# Designing a minibinder against a PTS IIA subunit

The binder covered a mixed surface on its target, the IIA subunit of a mannose/fructose/sorbose-family PTS system: a nonpolar helix end and the loop after it, an acidic helix face, and a hydrophobic patch leading into an aspartate-rich tail. Most starting contacts came from the third helix of the 94-residue binder. All structures and outcomes here were computed, and none was measured in an assay.

Target sequence: MINLIVATHGKMSEETVNLTKMVLGESELLDFVTFVPGEGPEDLIEKYNNIISKYDSEGTLFLVDLFGGSPYNAACRVVAETENTDVITGVNVPMLLEVLDAREETNDVSELVQVAKNSGINGIKIFSELFSADAVDDDDDSDELDL

Starting binder: GAKKLLRKYKKLLKKAEKAFKKLRKALPGDKDLDQGADRFKDQAESAANDVKEIVKAGPSPVNASAVRFYRIVLKDLEELLLLRVRRFERKARR

In silico complex, binder last:
């Protein structure tokens, strides 16, 4: 199973992980890392390596907040030295929920990070676009659950 | 229209009830499953009640837009149900 590390400025990472528990319950190999004033990039790398060393995982995906921020830059340094790892920015709840599901079907981080990107984008909705979209009121809907 | 959409929400709620009943038998007393099932039911019922009010109000431009919006909400709820069911089916196999 691929290890997931959610790393953000402040406590956003903690609260995002907590939200997934409300939807899916407790998850294994899912950790958060905060980045607070007084810390530097080496503190983040230490936190990342401590988490990675705890698990016999098939790989690691970092989900971070800001492109070019300290959580991102520290993760890139770990990725550069570690097989089957990657980092994605712009972590959001749709992204993390879909990744938590999709990692059950793959051990390839290069596949999983594409799922993360696609789900993170597709999970963003703008209300005015949905009401003003050229969607036709089509009663022919075949999107039934396959249970 | 709005009446067809309401029937789809009722169908979703019936499918969810059946799926969670099966999972509760496989994972008796599982807190995460019970919480997740209750939260899904509350979310789906809230949306279904909004659609029911649209049906009662009758056709208008605002209600036509609302029907299109709640069709998208239905699709997201169906995907969320599938995600929850797969999660707890895997847990039951462990």
């Amino acid at each position: 199973m691929i290890n997931l590390i959610v790393a953000t400025h402040g406590k956003m990472s903690e609260e995002t992980v907590n939200l997934t528990k409300m939807v899916l319950g407790e998850s294994e190999l899912l950790d958060f890392v905060t980045f607070v004033p007084g810390e530097g990039p080496e503190d983040l790398i230490e936190k990342y390596n401590n988490i990675i060393s705890k698990y016999d995982s098939e790989g690691t995906l970092f989900l971070v907040d800001l492109f070019g921020g300290s959580p991102y830059n520290a993760a890139c340094r770990v990725v550069a030295e570690t097989e089957n790892t990657d980092v994605i920015t712009g972590v959001n709840v749709p992204m993390l929920l879909e990744v938590l599901d999709a990692r059950e079907e793959t051990n390839d981080v290069s596949e999983l990070v594409q799922v993360a990107k696609n789900s993170g984008i597709n999970g963003i909705k703008i209300f005015s676009e949905l009401f003003s979209a050229d969607a036709v009121d089509d009663d022919d809907d075949s999107d039934e659950l396959d249970l | 229209g709005a009446k067809k959409l309401l029937r789809k929400y009722k169908k979703l709620l019936k499918k969810a009830e059946k799926a969670f009943k099966k999972l509760r038998k496989a994972l008796p007393g599982d807190k995460d499953l019970d919480q997740g099932a209750d939260r899904f039911k509350d979310q789906a019922e809230s949306a279904a009640n909004d659609v029911k009010e649209i049906v009662k109000a009758g056709p208008s431009p605002v209600n036509a837009s609302a029907v299109r919006f709640y069709r998208i909400v239905l699709k997201d709820l169906e995907e969320l149900l599938l995600l929850r069911v797969r999660r707890f089916e895997r847990k039951a196999r462990r």

Each mutant was made from, and compared with, the best design so far, called the parent. Edits always refer to the binder.

## 1. D76Q/R84I

In helix 3, binder D76 grazed target K125, while binder R84 lay against target V23 and hydrogen-bonded to its backbone. Predicted affinity rose, and the mutant became the parent. Q76 stayed marginal, I84 kept the packing without the hydrogen bond, and binder F88 gained contact with target L24. A better nonpolar fit was plausible, although this pair alone could not assign credit.

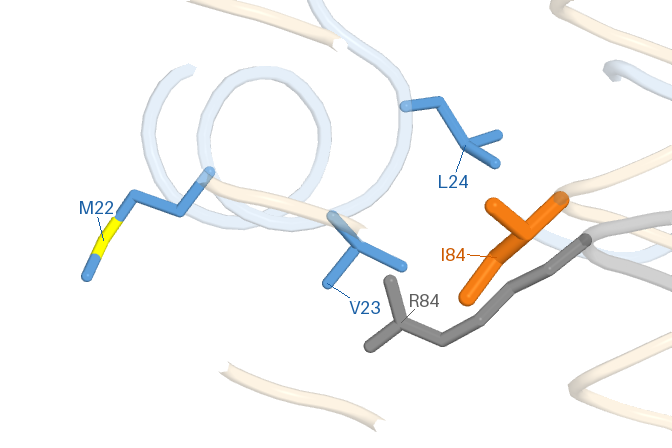
R84I beside target M22, V23 and L24, with the old side chain gray, the new one orange and target residues blue. These views use one predicted model apiece and draw its polar contacts as dashes; only those that persist from model to model count as bonds in the text.

## 2. A64Y/R87N

Binder A64, in helix 3, had no steady partner. Further along, R87 rested on target L24 and S27, hydrogen-bonding to S27 and the backbones of L24 and E26. The mutant was predicted to bind more weakly and was dropped. Y64 found no partner, and N87 reached only target L24. Asparagine was probably too short to span the loop, though a cost from tyrosine could not be excluded.

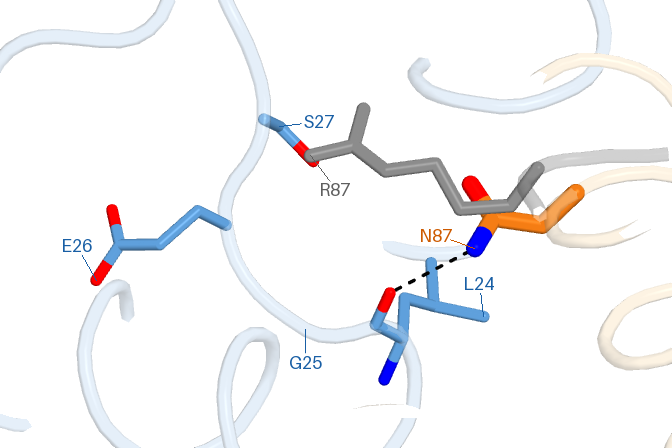
R87N with target L24, G25, E26 and S27.

## 3. I72H

Binder I72, midway along helix 3, leaned on target L130. The edit was predicted to be advantageous and was kept. H72 still met L130, while binder S65 gained a hydrogen bond to the target F131 backbone and binder R68 settled against target A133. Histidine may have helped by letting its neighbors fit this segment better.

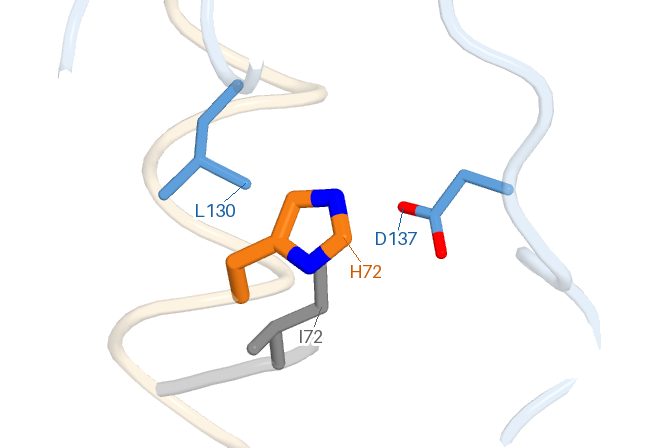
I72H with target L130 and D137.

## 4. Q76D

Binder Q76 only brushed target K125. Restoring aspartate left predicted affinity about the same, so the parent stayed. D76 formed a salt bridge with K125, and binder R68 gained a hydrogen bond to the target S132 backbone. The cost of stripping water from the charges may have offset their attraction.

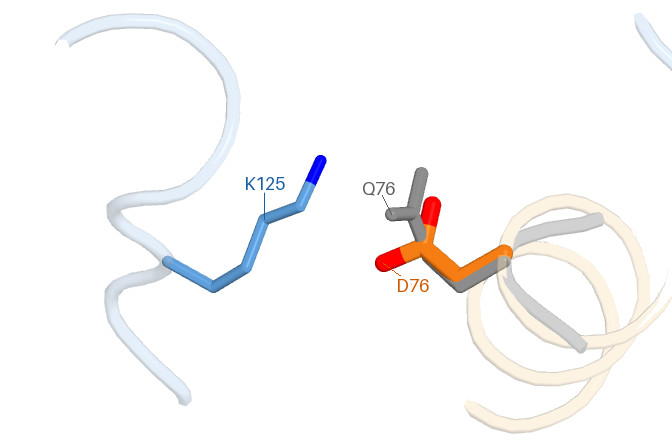
Q76D with target K125.

## 5. L83Y/R87Q

In helix 3, binder L83 lay against target D101, and binder R87 held target L24, E26 and S27. Predicted affinity fell sharply, and the mutant was discarded. It could not be placed reliably on the target, so its contacts were unknown. Tyrosine may have crowded the acidic helix, glutamine may have lost the loop hydrogen bonds, or both.

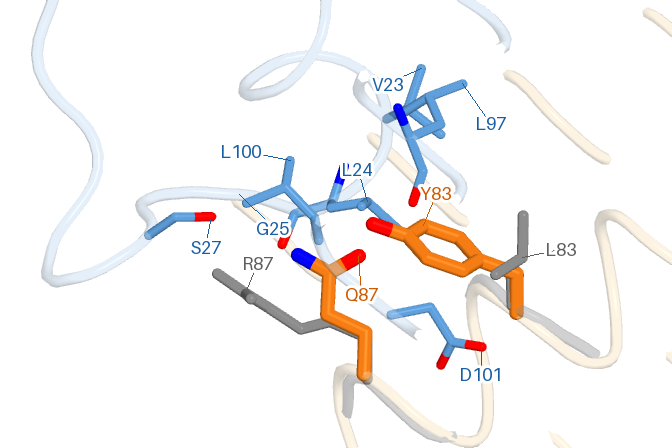
L83Y/R87Q laid onto the parent's pose, with target residues including L24, S27, L97 and D101.

## 6. S65G/E79K

Binder S65 touched target F131 and hydrogen-bonded to its backbone, whereas binder E79, also in helix 3, had no lasting contact. Predicted binding was stronger, and both edits were carried forward. K79 lay against target E98 and formed a salt bridge with it. G65 merely grazed target F131 and binder F69 lost that residue, but binder R68 gained a hydrogen bond to the target S132 backbone. Placing a positive charge beside an acidic helix was a likely benefit, although neither edit was tested alone.

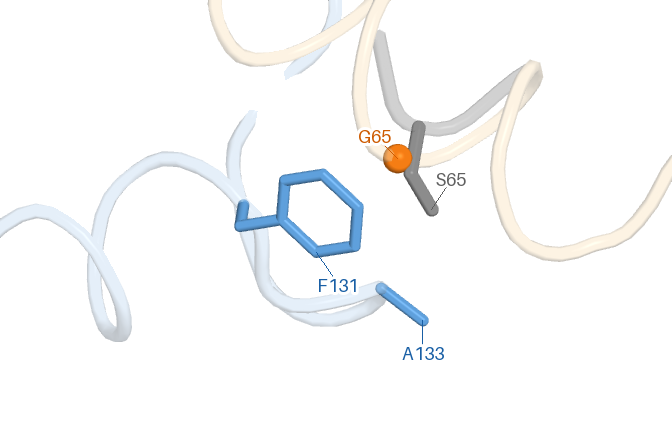
S65G with target F131 and A133.

## 7. K10D/K14R

Neither K10 nor K14, in binder helix 1, touched the target consistently. The pair was predicted to be tolerated without benefit, and the parent was retained. D10 and R14 were equally unengaged, which probably explained why even a charge reversal mattered little.

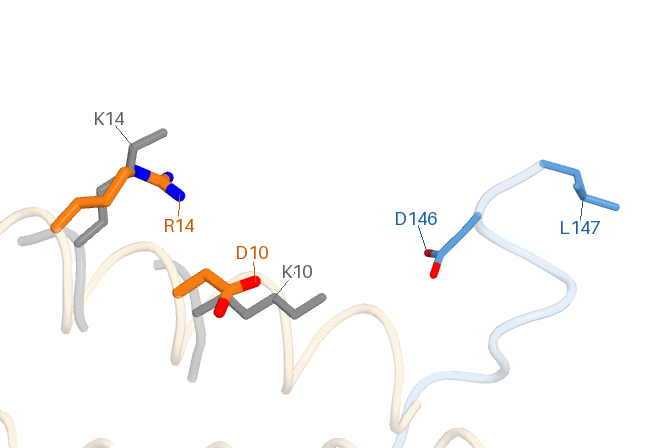
K10D/K14R with target D146 and L147.

## 8. A66L

Binder A66, early in helix 3, made glancing contact with target F131. Predicted affinity was essentially unchanged, and alanine stayed. L66 packed more fully against the aromatic ring, so the contacts did not explain the lack of gain.

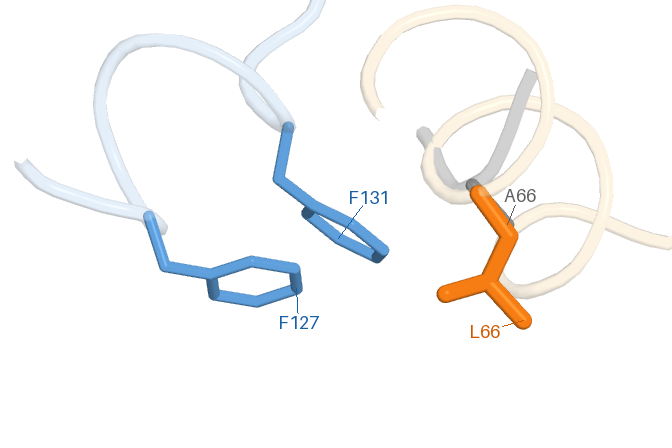
A66L with target F127 and F131.

## 9. R7K/V62E

Binder R7 in helix 1 skimmed target D146, and binder V62 in helix 3 skimmed target F131. The mutant was predicted to bind about as tightly as the parent and was not kept. K7 had no steady partner, and E62 remained at the edge of F131. Both positions seemed too peripheral to matter much.

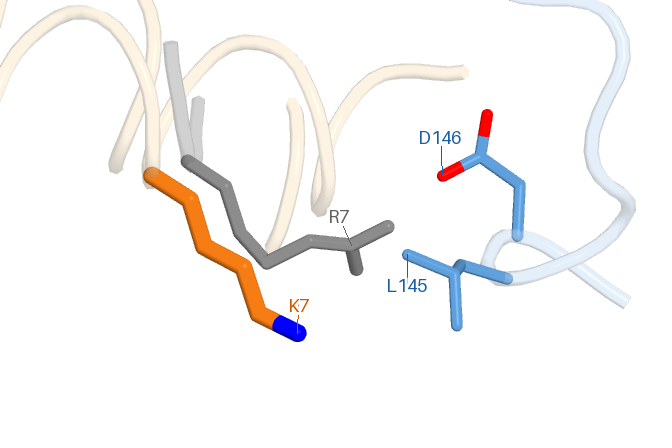
R7K with target L145 and D146.

## 10. R68Y/R87I

Binder R68 in helix 3 hydrogen-bonded to the backbones of target F131 and S132 and rested on S132 and A133. Binder R87 held the target's L24–S27 stretch. The pair was predicted to be severely damaging and was rejected. No dependable bound arrangement emerged. Isoleucine's side chain cannot donate hydrogen bonds and tyrosine offers only a hydroxyl, so either edit could have released an anchor on the target backbone.

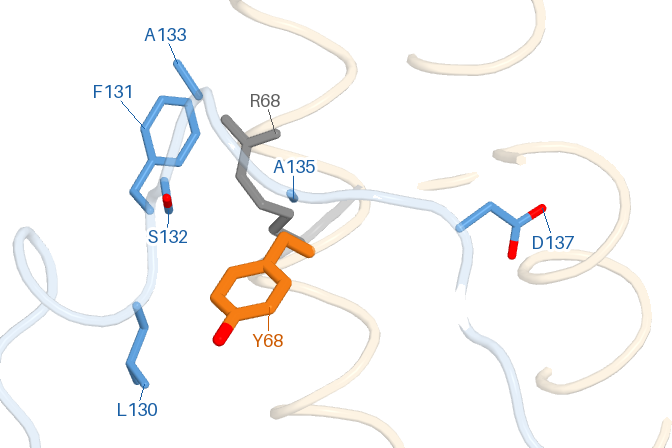
R68Y with target residues including F131, S132 and A133.

## 11. L83F/R87E

Binder L83 now sat against target L97 and D101, while binder R87 still engaged target L24, E26 and S27. Predicted binding was far weaker, and the parent stayed. The mutant's placement was too uncertain to read contacts from. Glutamate cannot replace arginine as a hydrogen-bond donor and may have been repelled by the acidic surface, while phenylalanine may have been too bulky.

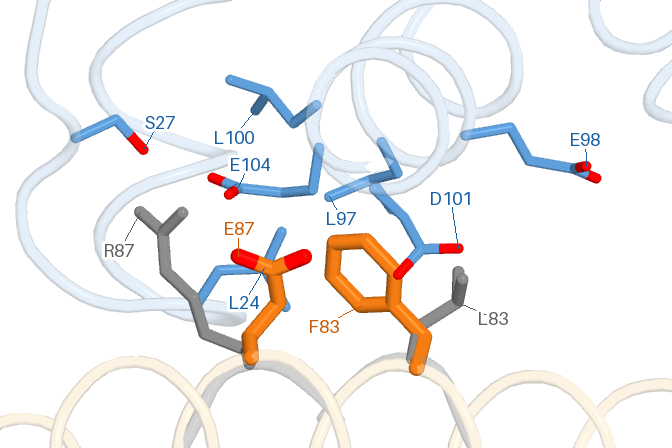
L83F/R87E laid onto the parent's pose, with target residues including L24, S27, L97, D101 and E104.

## 12. R39F/Q76D

Binder R39 in helix 2 lay against target M22, and binder Q76 brushed target K125. Predicted affinity increased, making this mutant the parent. F39 packed against target V23, D76 formed a salt bridge with target K125, and binder Q35 gained a hydrogen bond to the target K21 backbone. Because Q76D alone had been neutral in an earlier parent, the likelier contributor was phenylalanine, whose ring could cover the nonpolar helix end.

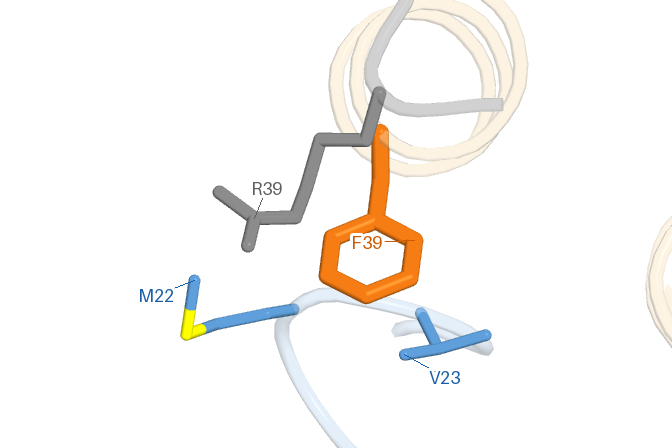
R39F with target M22 and V23.

## 13. G36S/Q43N

In helix 2, binder G36 lightly touched target M22 and V23, and binder Q43 had no regular partner. Predicted affinity held level, so neither edit was adopted. S36 hydrogen-bonded to the target V23 backbone, while N43 stayed unengaged. The new bond may simply have replaced one to water.

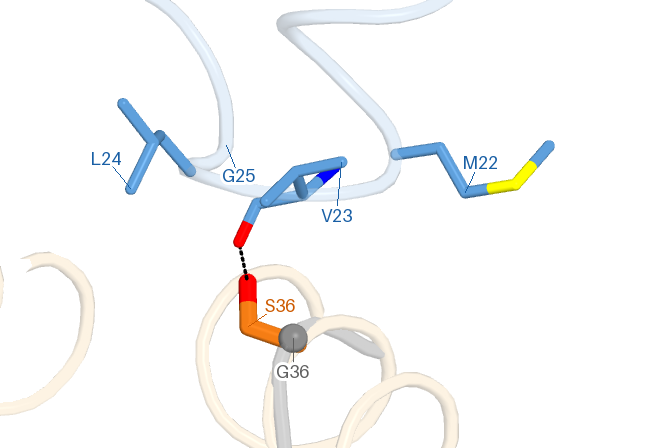
G36S with target M22, V23, L24 and G25.

## 14. K4Q/I84V

Binder K4 in helix 1 formed a salt bridge with target D141, and binder I84 covered target V23. These edits were predicted to be tolerated, with no gain, and the parent stood. Q4 lost the bridge, and V84 only grazed target V23 and L24. A bridge to a presumably mobile tail may have been worth little, and valine preserved the nonpolar character of position 84.

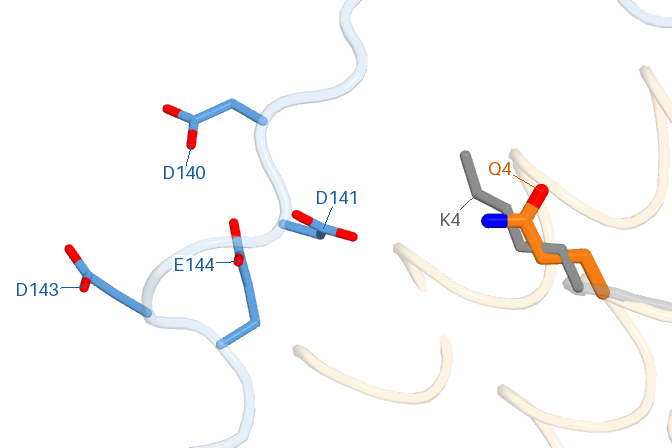
K4Q with target D140, D141, D143 and E144.

## 15. F39H/G65E

Binder F39 rested on target V23, and binder G65 just reached target L130 and F131. Predicted affinity decreased, and the mutant was set aside. H39 still met V23, and E65 lay against F131. Binder Q35, R68 and F69 even gained contacts with target M22, F131 and L130, respectively. The contacts did not explain the decrease, though polar groups beside hydrophobic side chains may have been costly at either site.

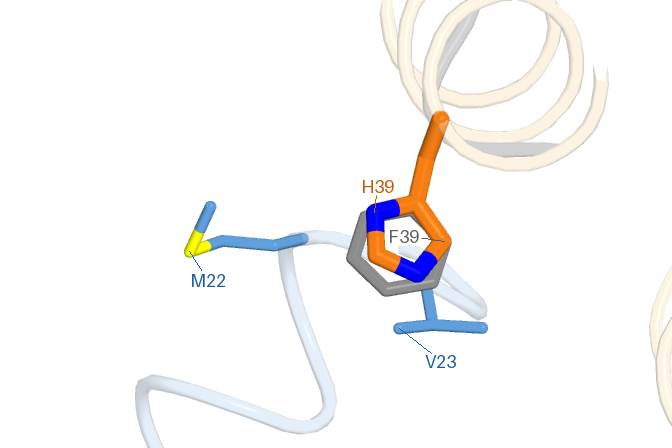
F39H with target M22 and V23.

## What the predictions favored

The best design was mutant 12, predicted to bind far more tightly than the start. It carried R39F/S65G/I72H/E79K/R84I, with position 76 back at aspartate.

Final binder: GAKKLLRKYKKLLKKAEKAFKKLRKALPGDKDLDQGADFFKDQAESAANDVKEIVKAGPSPVNAGAVRFYRHVLKDLEKLLLLIVRRFERKARR

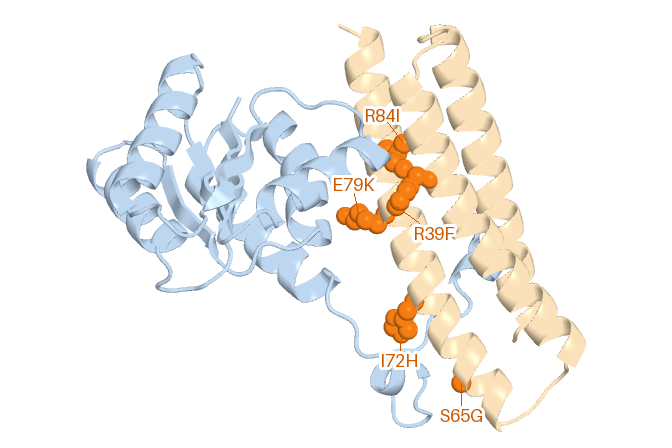
The final complex, with the target pale blue, the binder pale orange and side chains that differ from the start as orange spheres.

Against target V23 and L24, the predictions favored nonpolar side chains, supplied by binder F39, I84 and F88. At the adjoining loop they favored binder R87, a long hydrogen-bond donor. Every mutant that replaced it had weaker predicted binding, although each also carried a second edit.

The acidic helix was matched by positive charge: binder K79 paired with target E98, binder R86 and R90 with target D101 and E105, and binder R94 with target E104. Binder L83 fitted against target L97 and D101. Toward the tail, binder F69 and H72 covered target L130, while binder R68 held the nearby backbone.

The predictions argued against shortening or reversing the charge of binder R87. Less certainly, since these edits also came in pairs, they disfavored aromatic rings at binder positions 68 and 83, and histidine at 39 together with glutamate at 65. Edits in helix 1 made little difference, and an added contact did not by itself ensure higher predicted affinity. The favored binder matched each patch in kind, with nonpolar groups on the nonpolar helix end, positive charges along the acidic helix and arginines on exposed backbone.